# Design review: a nanobody against a Roseateles tetratricopeptide repeat protein

The starting design is a 120-residue nanobody that sits across a mostly helical surface of its target, a tetratricopeptide repeat protein from Roseateles. All structures and binding outcomes here are predicted, not measured.

Target: MEPGDYYMLGSLRMREAKLESAAQCFEHDIALASKTGTYYFLGSSAIRLADLMLRLNNPSRAKEVMALVDDETGEYIDGAGFRTKAVLLREAEEQLIHRPSAE

Starting design: EVQLVESGGGLVQAGGSLRLSCAASGFTDKPLLMTWYRQAPGKEREWVAAILGEWVSVYADSVKGRFTISRDNSKNTVYLQMNSLKPEDTAVYYCNVVGKSSSSRVSNYWGQGTQVTVSS

Folding the sequences together gives this model.
Amino acid sequence: MEPGDYYMLGSLRMREAKLESAAQCFEHDIALASKTGTYYFLGSSAIRLADLMLRLNNPSRAKEVMALVDDETGEYIDGAGFRTKAVLLREAEEQLIHRPSAE
Amino acid sequence: EVQLVESGGGLVQAGGSLRLSCAASGFTDKPLLMTWYRQAPGKEREWVAAILGEWVSVYADSVKGRFTISRDNSKNTVYLQMNSLKPEDTAVYYCNVVGKSSSSRVSNYWGQGTQVTVSS
């Protein structure tokens, strides 16, 4: 399967509300980005994966994947209006604060 | 400064094994996407394997089942375990990491390579 195929399949899985399957698709898309040697869509896939991780209640992984997104720039424009890196990071921090813990 | 230091290359007989290492330093965030490439004399550089976090590993068809990519997050080190080596695996192996150093932009960074030679 070509890298672009995982991006398209992930997008379809998101529309079908199959969030874990969508996340796996974007993970593969990102992992295969190095195969082409071009990183044009890397940030876009990373943003989508981070958003999915927040929806799946995994804010720690959402924060990790945003290391692949440029600081303060690089909103990837799509028709779905995905949230910016700054907004996603704030959401991740809010989820971490509200986690059940003894502390 | 970013530094990627490959090690573990050498001369080995066909059927043997080697483990390559790449230690990464100088990145502002923990490296997430780490990749091995190789280049044989007279050939174009070939993608071998990549690992994304601790979540996904992907391989070129030519090495599936023989090579395993892995990482040690405590050391920011990526490994390539190469088993059942063949003469056609002879190449300089390069580590690549996607990340940021002092810039706000994500870039890819390359090591200097480590030679692997497989004799028949």

Numbering is sequential along each chain and follows no antibody scheme. Mutations always refer to the binder.

CDR2 covers the target's E27 to L32, while framework residues Y37 and W47 hydrogen-bond to target S34 just beyond. CDR1 reaches from this stretch to the helix carrying target E64, V65, A67 and L68. CDR3 runs beside the following loop, forming backbone hydrogen bonds and salt bridges with target D70 and D71. Each trial modifies the parent, meaning the best design so far.

## Trial 1: V98E+S104N

In CDR3, V98 rests against target Y39 and L68, and S104 shares a backbone hydrogen bond with target D71. The V98E+S104N variant is predicted to be a weaker binder than its parent.

The nanobody docks differently, with E98 forming salt bridges to target R15 and R48 and N104 only grazing target Y40. A carboxylate probably suits the original hydrophobic patch poorly.

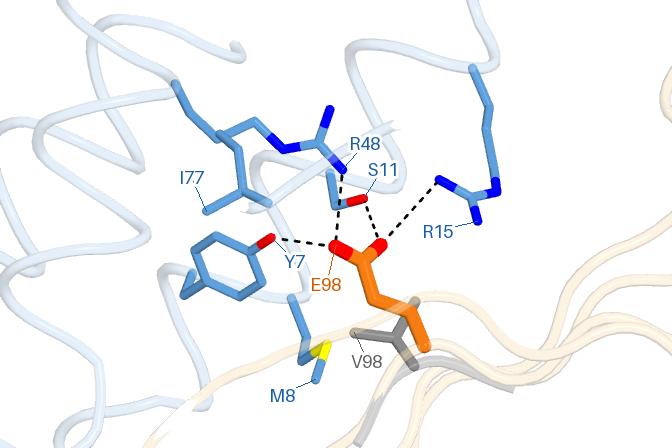
V98E near target Y7, R15 and R48, with the old binder laid onto the new pose (old side chain gray, new orange, target residues blue). In every panel, a dashed line is a polar contact in that particular model; the text goes by what most predictions agree on, which may be fewer bonds.

## Trial 2: V58P+V98I+S104V

V58 in CDR2 touches target A31 and L32, while V98 meets target Y39 and L68 and S104 pairs with target D71. Per the model, V58P+V98I+S104V lowers affinity sharply.

The pose shifts: P58 loses steady contact, I98 moves to target A33, S34 and L42, and binder K30 loses its salt bridge to target E64. V104 keeps the backbone bond, making the other two mutations likelier causes.

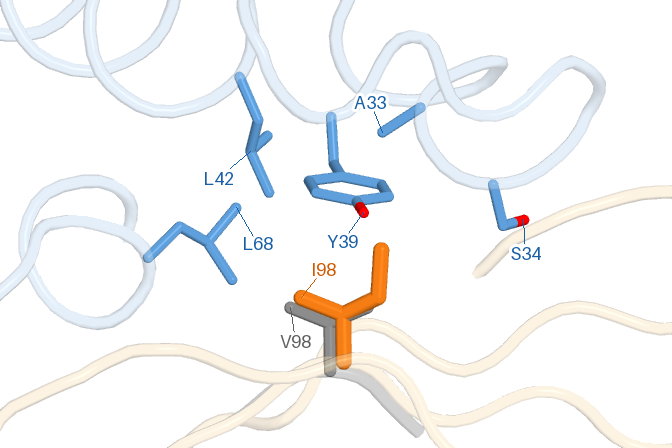
V98I with target A33, S34, Y39, L42 and L68.

## Trial 3: L32Y+T35I+V58I

In CDR1, L32 lies on target V65 and L68, and T35 hydrogen-bonds to target S34. V58 covers target A31 and L32. When L32Y+T35I+V58I is introduced, predicted binding declines.

Y32 adds contact with target E64 and I58 shifts toward target H28, but I35 only brushes target S34. Losing the threonine hydroxyl, and its hydrogen bond, may contribute.

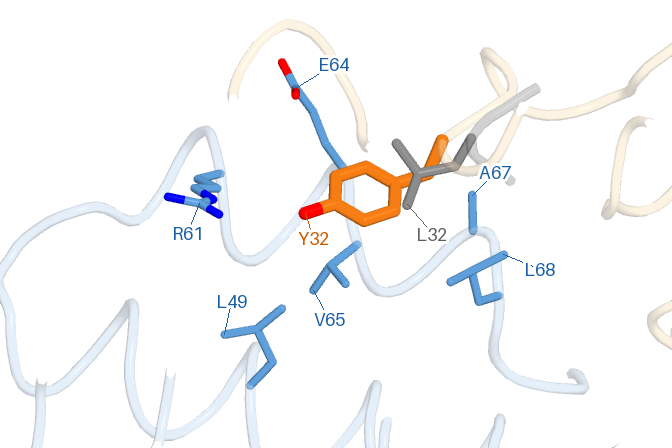
L32Y with target E64, V65, A67 and L68.

## Trial 4: V56L+R105N+N108E

V56 in CDR2 contacts target E27, H28 and A31. In CDR3, R105 forms a salt bridge with target D70 and N108 leans on target Y39. As a set, V56L+R105N+N108E is computed to underperform the parent by a wide margin.

L56 retains only target E27, and neutral N105 cannot keep the salt bridge. A new hydrogen bond from E108 to target Y39 apparently fails to compensate.

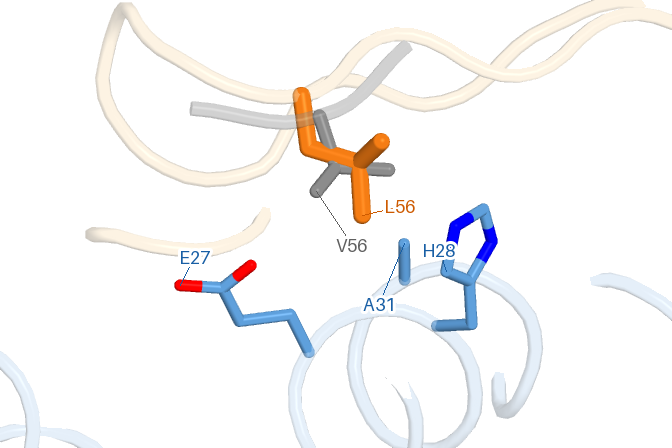
V56L with target E27, H28 and A31.

## Trial 5: L52D+V98A+S104R

L52 in CDR2 sits against target E27, I30 and A31, V98 against target Y39 and L68, and S104 beside target D71. The key prediction for L52D+V98A+S104R is that it greatly weakens the interaction.

No reliable pose emerges. Plausibly, aspartate replaces hydrophobic packing with repulsion from target E27, while alanine leaves a gap at position 98.

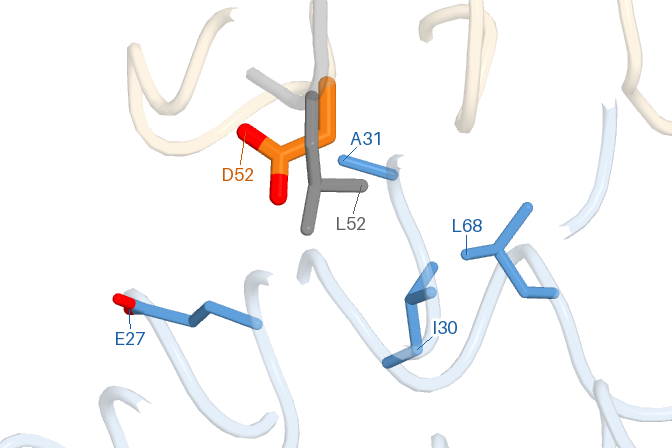
L52D near target E27, I30 and A31, with the variant laid onto the parent's pose.

## Trial 6: L52T+S104H+V106K

L52 contacts target E27, I30 and A31. In CDR3, S104 pairs with target D71, and V106 lies on target L68 and V69 while its backbone bonds to D70. With L52T+S104H+V106K, modelled affinity falls steeply.

T52 gains a hydrogen bond to target E27, but H104 disengages and K106 contacts only target L68. Lost pairing between CDR3 and the acidic loop is a likely cost.

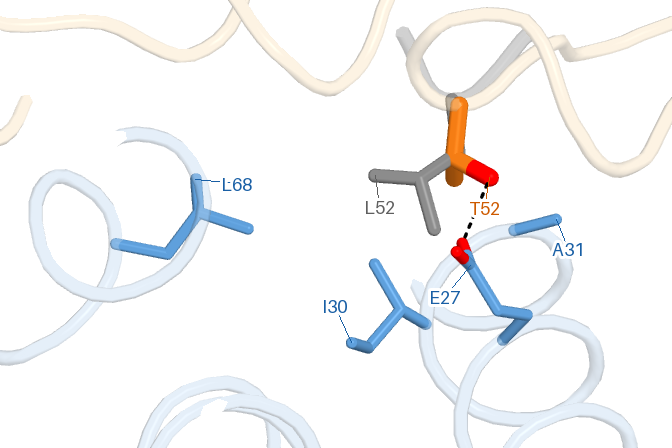
L52T with target E27, I30, A31 and L68.

## Trial 7: D29E+K100R

D29 in CDR1 touches target A67. K100 in CDR3 bonds to that residue's backbone and forms a salt bridge with target D71. The D29E+K100R variant is predicted to be neither stronger nor weaker, so the parent stays.

E29 still touches target A67, and R100 keeps the salt bridge without the backbone bond. Preserving both charges may be enough here.

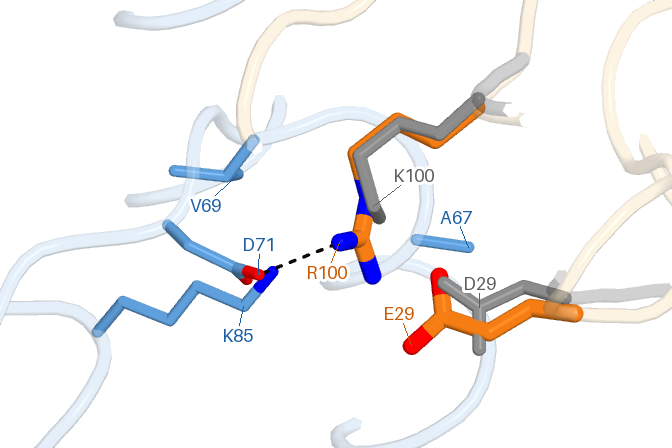
K100R and D29E with target A67, V69, D71 and K85.

## Trial 8: V58S+R105P

V58 rests on target A31 and L32, and R105 pairs its charge with target D70. According to the model, V58S+R105P probably lowers affinity.

S58 makes no lasting contact, and P105 only skims target D70. The variant gives up both a hydrophobic contact and a salt bridge, and either could explain the decline.

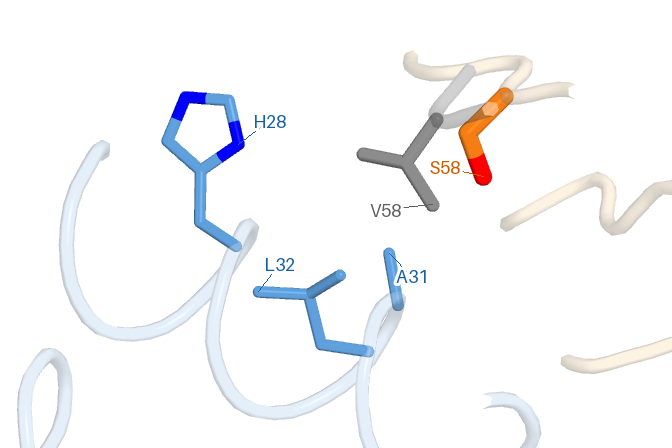
V58S with target H28, A31 and L32.

## Trial 9: L32I+L33Y+L52Q

Binder L32 touches target V65 and L68, its CDR1 neighbor L33 touches target A31, and L52 spans target E27, I30 and A31. When L32I+L33Y+L52Q enters the parent, predicted binding drops severely.

The model cannot place this variant with confidence. A bulky ring and a polar amide may fit poorly where two leucines meet target A31.

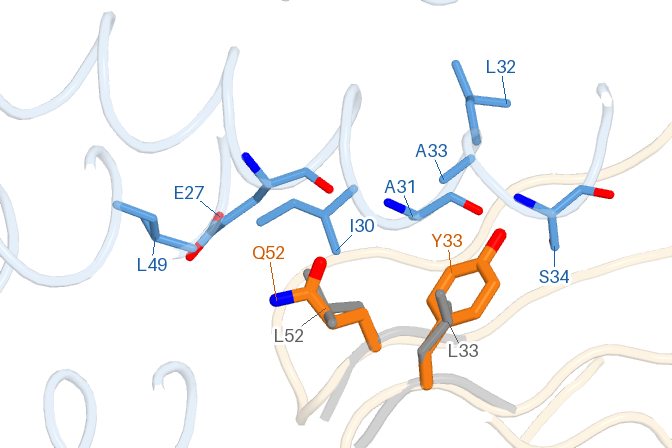
L52Q and L33Y near target E27, I30, A31 and S34, with the variant laid onto the parent's pose.

## Trial 10: T35S+A50L

T35 hydrogen-bonds to target S34, and A50 in CDR2 only just reaches target A31 and S34. In the predictions, T35S+A50L stands far below the parent.

S35 keeps the hydrogen bond but loses its packing. L50 reaches target A31, while framework Y37 and W47 lose packing against target S34 and L32, respectively. Leucine may be too large for this space.

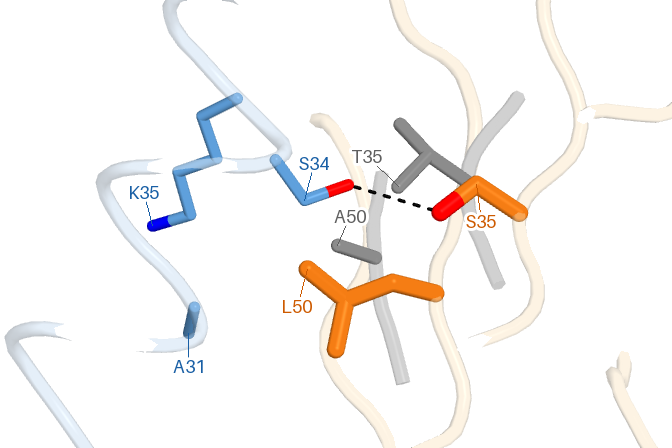
A50L and T35S with target A31, S34 and K35.

## Trial 11: D29G+L33V+S104K

D29, L33 and S104 contact target A67, A31 and D71, respectively. The point about D29G+L33V+S104K is that it is expected to weaken the interaction.

V33 touches target I30 and A31, but G29 and K104 hold no steady contact, and K100 loses its bond to the target's A67 backbone. Loosening around target A67 and D71 seems the likeliest cause.

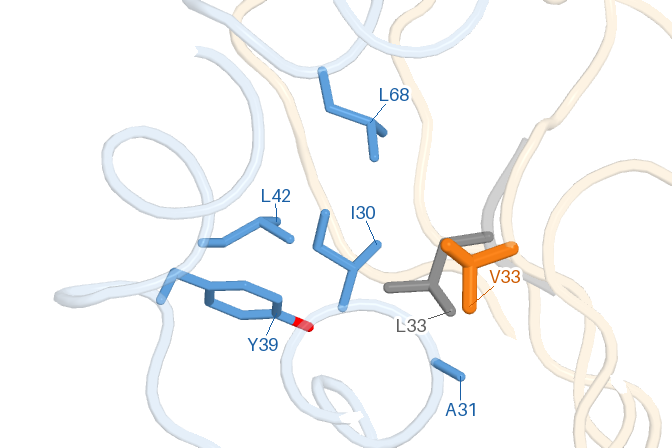
L33V with target I30, A31, L42 and L68.

## Trial 12: L32I+V56P+S104Y

Binder L32 lies on target V65 and L68, V56 on target E27, H28 and A31, and S104 on target D71. Where L32I+V56P+S104Y is made, computed affinity slips.

I32 adds target E64 and A67, and Y104 keeps the backbone bond. However, P56 disengages and binder K30 loses its salt bridge to target E64, which may outweigh the gains.

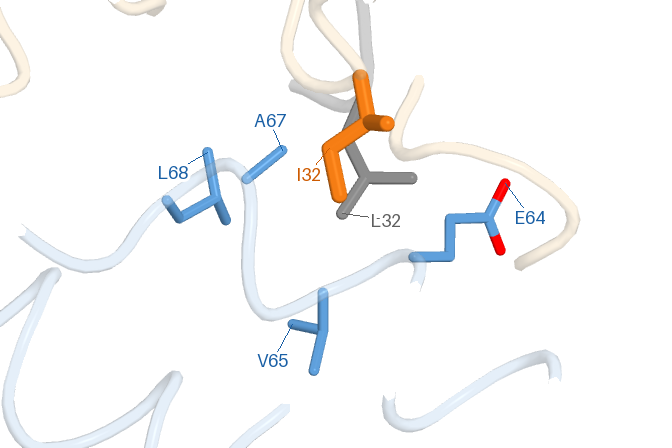
L32I with target E64, V65, A67 and L68.

## Trial 13: A50T+V56F+G99A

A50 grazes target A31 and S34, V56 contacts target E27, H28 and A31, and G99 in CDR3 has no steady partner. Built from the parent, A50T+V56F+G99A is the stronger predicted binder and becomes the new parent.

T50 settles against target A31, F56 meets the same residues as valine, and A99 stays out of contact. Binder W55 gains a hydrogen bond to target E27, but that also appears in losing variants. Fuller packing by threonine and phenylalanine is a plausible reason, though no mutation is isolated.

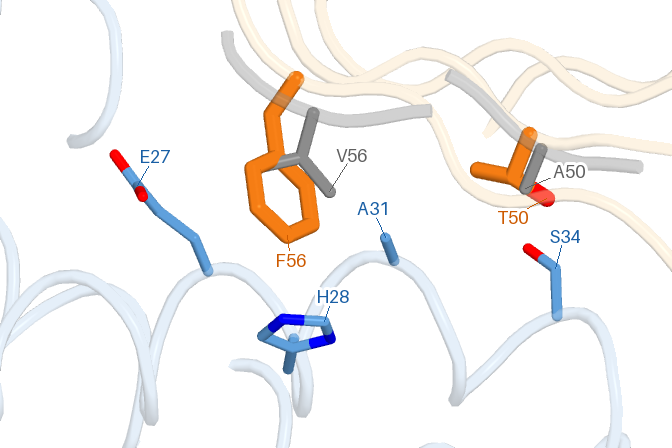
V56F and A50T with target E27, H28, A31 and S34.

## Trial 14: L52F+V106L

In this parent, L52 touches target E27 and I30, and V106 lies on target L68 and V69 with a backbone bond to D70. The model indicates that L52F+V106L lowers affinity.

F52 reaches further, to target L49, V65 and L68, but L106 loses target V69 and the D70 bond. Broader hydrophobic contact apparently does not offset a looser CDR3.

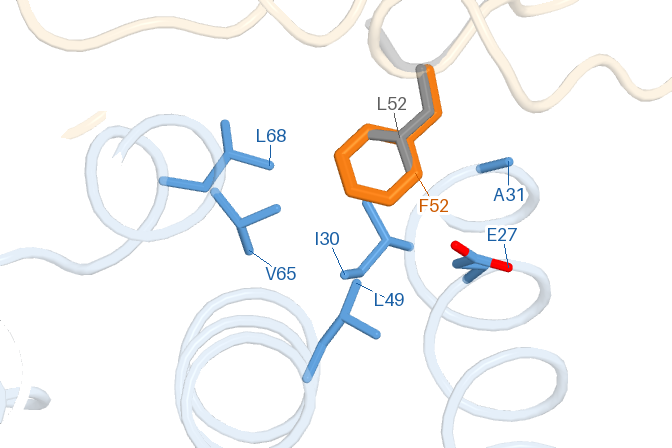
L52F with target E27, I30, L49, V65 and L68.

## Trial 15: L32A+S103G

Binder L32 now contacts target E64, V65 and L68, while S103 in CDR3 has no stable contact. When L32A+S103G is introduced, predicted binding improves, and this variant becomes the parent.

A32 keeps target E64 and L68, and G103 brushes target D71. V98 gains packing against target L68, as K100 does against target D71. A smaller CDR1 side chain or a more flexible CDR3 may let the binder seat better, but the two cannot be separated.

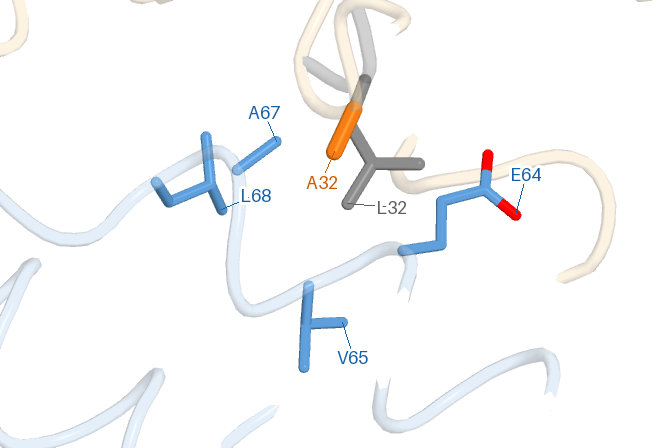
L32A with target E64, V65, A67 and L68.

## Trial 16: F56K+S104K+R105Y

F56 covers target E27, H28 and A31, while S104 and R105 hold target D71 and D70. Set against the parent, F56K+S104K+R105Y is predicted to underperform heavily.

There is no dependable pose to inspect. Removing the ring at 56 and the charge at 105 could undermine two separate patches, despite placing lysines near target acids.

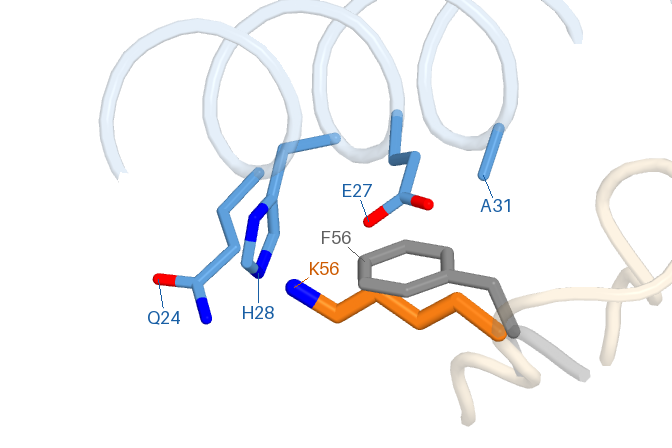
F56K near target Q24, E27, H28 and A31, with the variant laid onto the parent's pose.

## Trial 17: W55Y+K100R+V106F

W55 in CDR2 hydrogen-bonds to target E27 and lies against target M53, R61, E64 and V65. K100 pairs with target D71, and V106 with target L68 to D70. What matters about W55Y+K100R+V106F is that it weakens the modelled interaction.

Y55 moves to target S60, R61 and E64, and R100 bridges to target D70. F106 contacts target Y39, L42 and L68 but loses the backbone bond. Since K100R is tolerated in trial 7, the aromatic replacements are likelier causes.

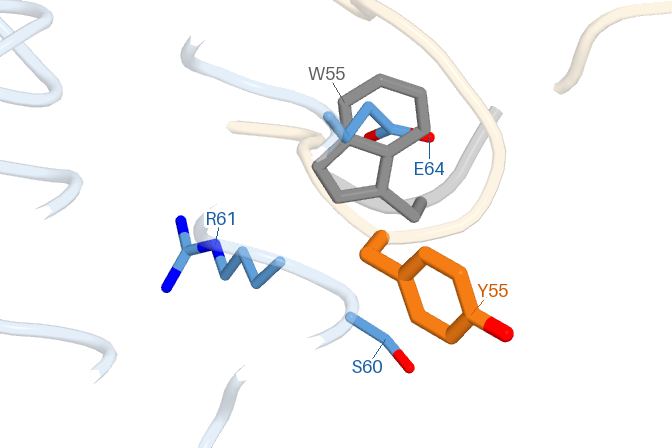
W55Y near target S60, R61 and E64, with the old binder laid onto the new pose.

## Trial 18: L33P+S104L

L33 now spans target I30 and L68, and S104 pairs with the target's D71 backbone. With L33P+S104L, predicted affinity plunges.

The model settles on no trustworthy arrangement. Proline may distort CDR1 while removing a side chain that links both helical patches, though S104L could also contribute.

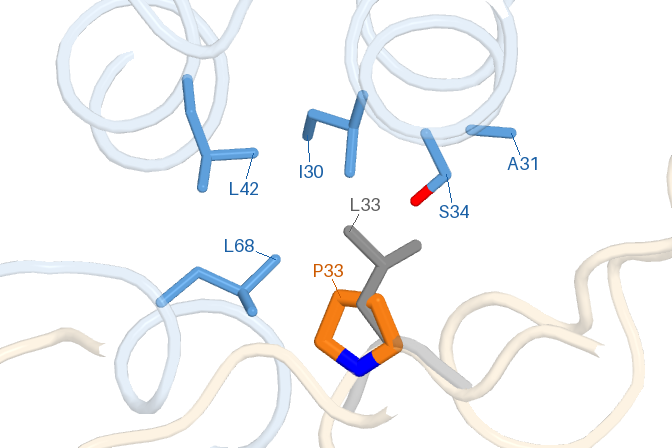
L33P near target I30, L42 and L68, with the variant laid onto the parent's pose.

## Trial 19: T35A+S104N+V106M

T35 hydrogen-bonds to target S34, while S104 and V106 make backbone bonds to target D71 and D70. The T35A+S104N+V106M variant is computed to be the weaker binder, so the parent stays.

All three bonds disappear, and M106 keeps only target L68. A new hydrogen bond from T50 to target S34 seems insufficient to replace them.

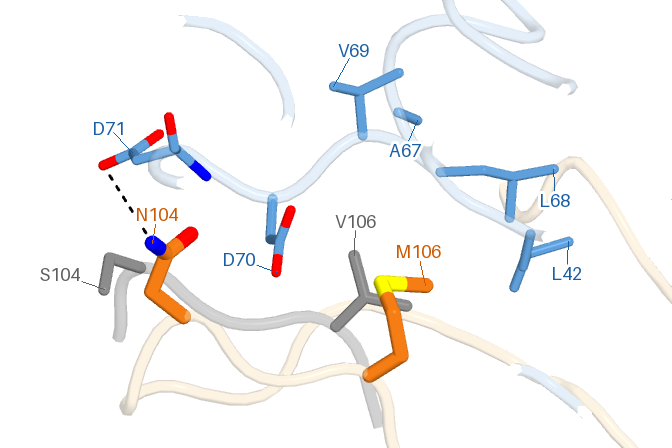
V106M and S104N with target L68, V69, D70 and D71.

## The best design

The best design comes from trial 15 and carries L32A+A50T+V56F+G99A+S103G. It is predicted to bind far better than the start, with a confidently modelled interface.

Final design: EVQLVESGGGLVQAGGSLRLSCAASGFTDKPALMTWYRQAPGKEREWVATILGEWFSVYADSVKGRFTISRDNSKNTVYLQMNSLKPEDTAVYYCNVVAKSSGSRVSNYWGQGTQVTVSS

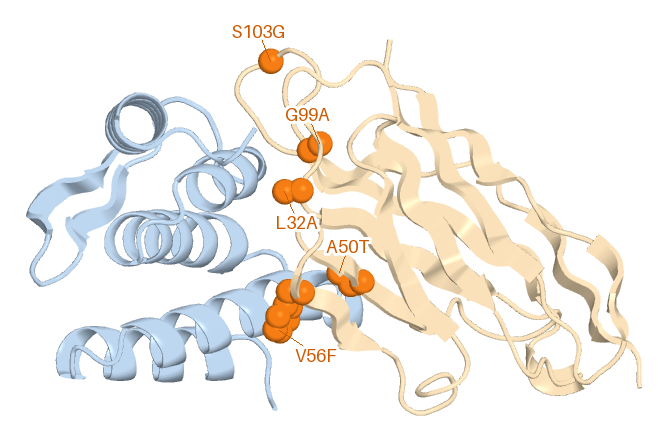
The final complex, with the target pale blue, the binder pale orange and side chains that differ from the start as orange spheres.

## What this target wants

Every trial combines mutations, so preferences at single positions are inferences.

Along target E27 to K35, the predictions favor well-fitted, mostly hydrophobic side chains: binder L33, L52, F56 and V58, with a modest threonine at 50. Binder T35 and Y37 supply hydrogen bonds to target S34, and W47 packs alongside. On the target's E64 to L68 helix, the favored combination has a small alanine at binder position 32 and tryptophan at 55.

At the acidic loop, the predictions favor positive charges at binder positions 100 and 105, and backbone pairing through S104 and V106. Valine suits both 98 and 106, next to target L68. Every replacement tried at 106 loses the bond to target D70.

The predictions argue against proline at binder positions 33, 56, 58 and 105, polar residues at 52, an acid at 98, leucine at 50 and removal of the hydroxyl at 35. They favor added packing when the hydrogen bonds from T35 and the CDR3 backbone stay intact.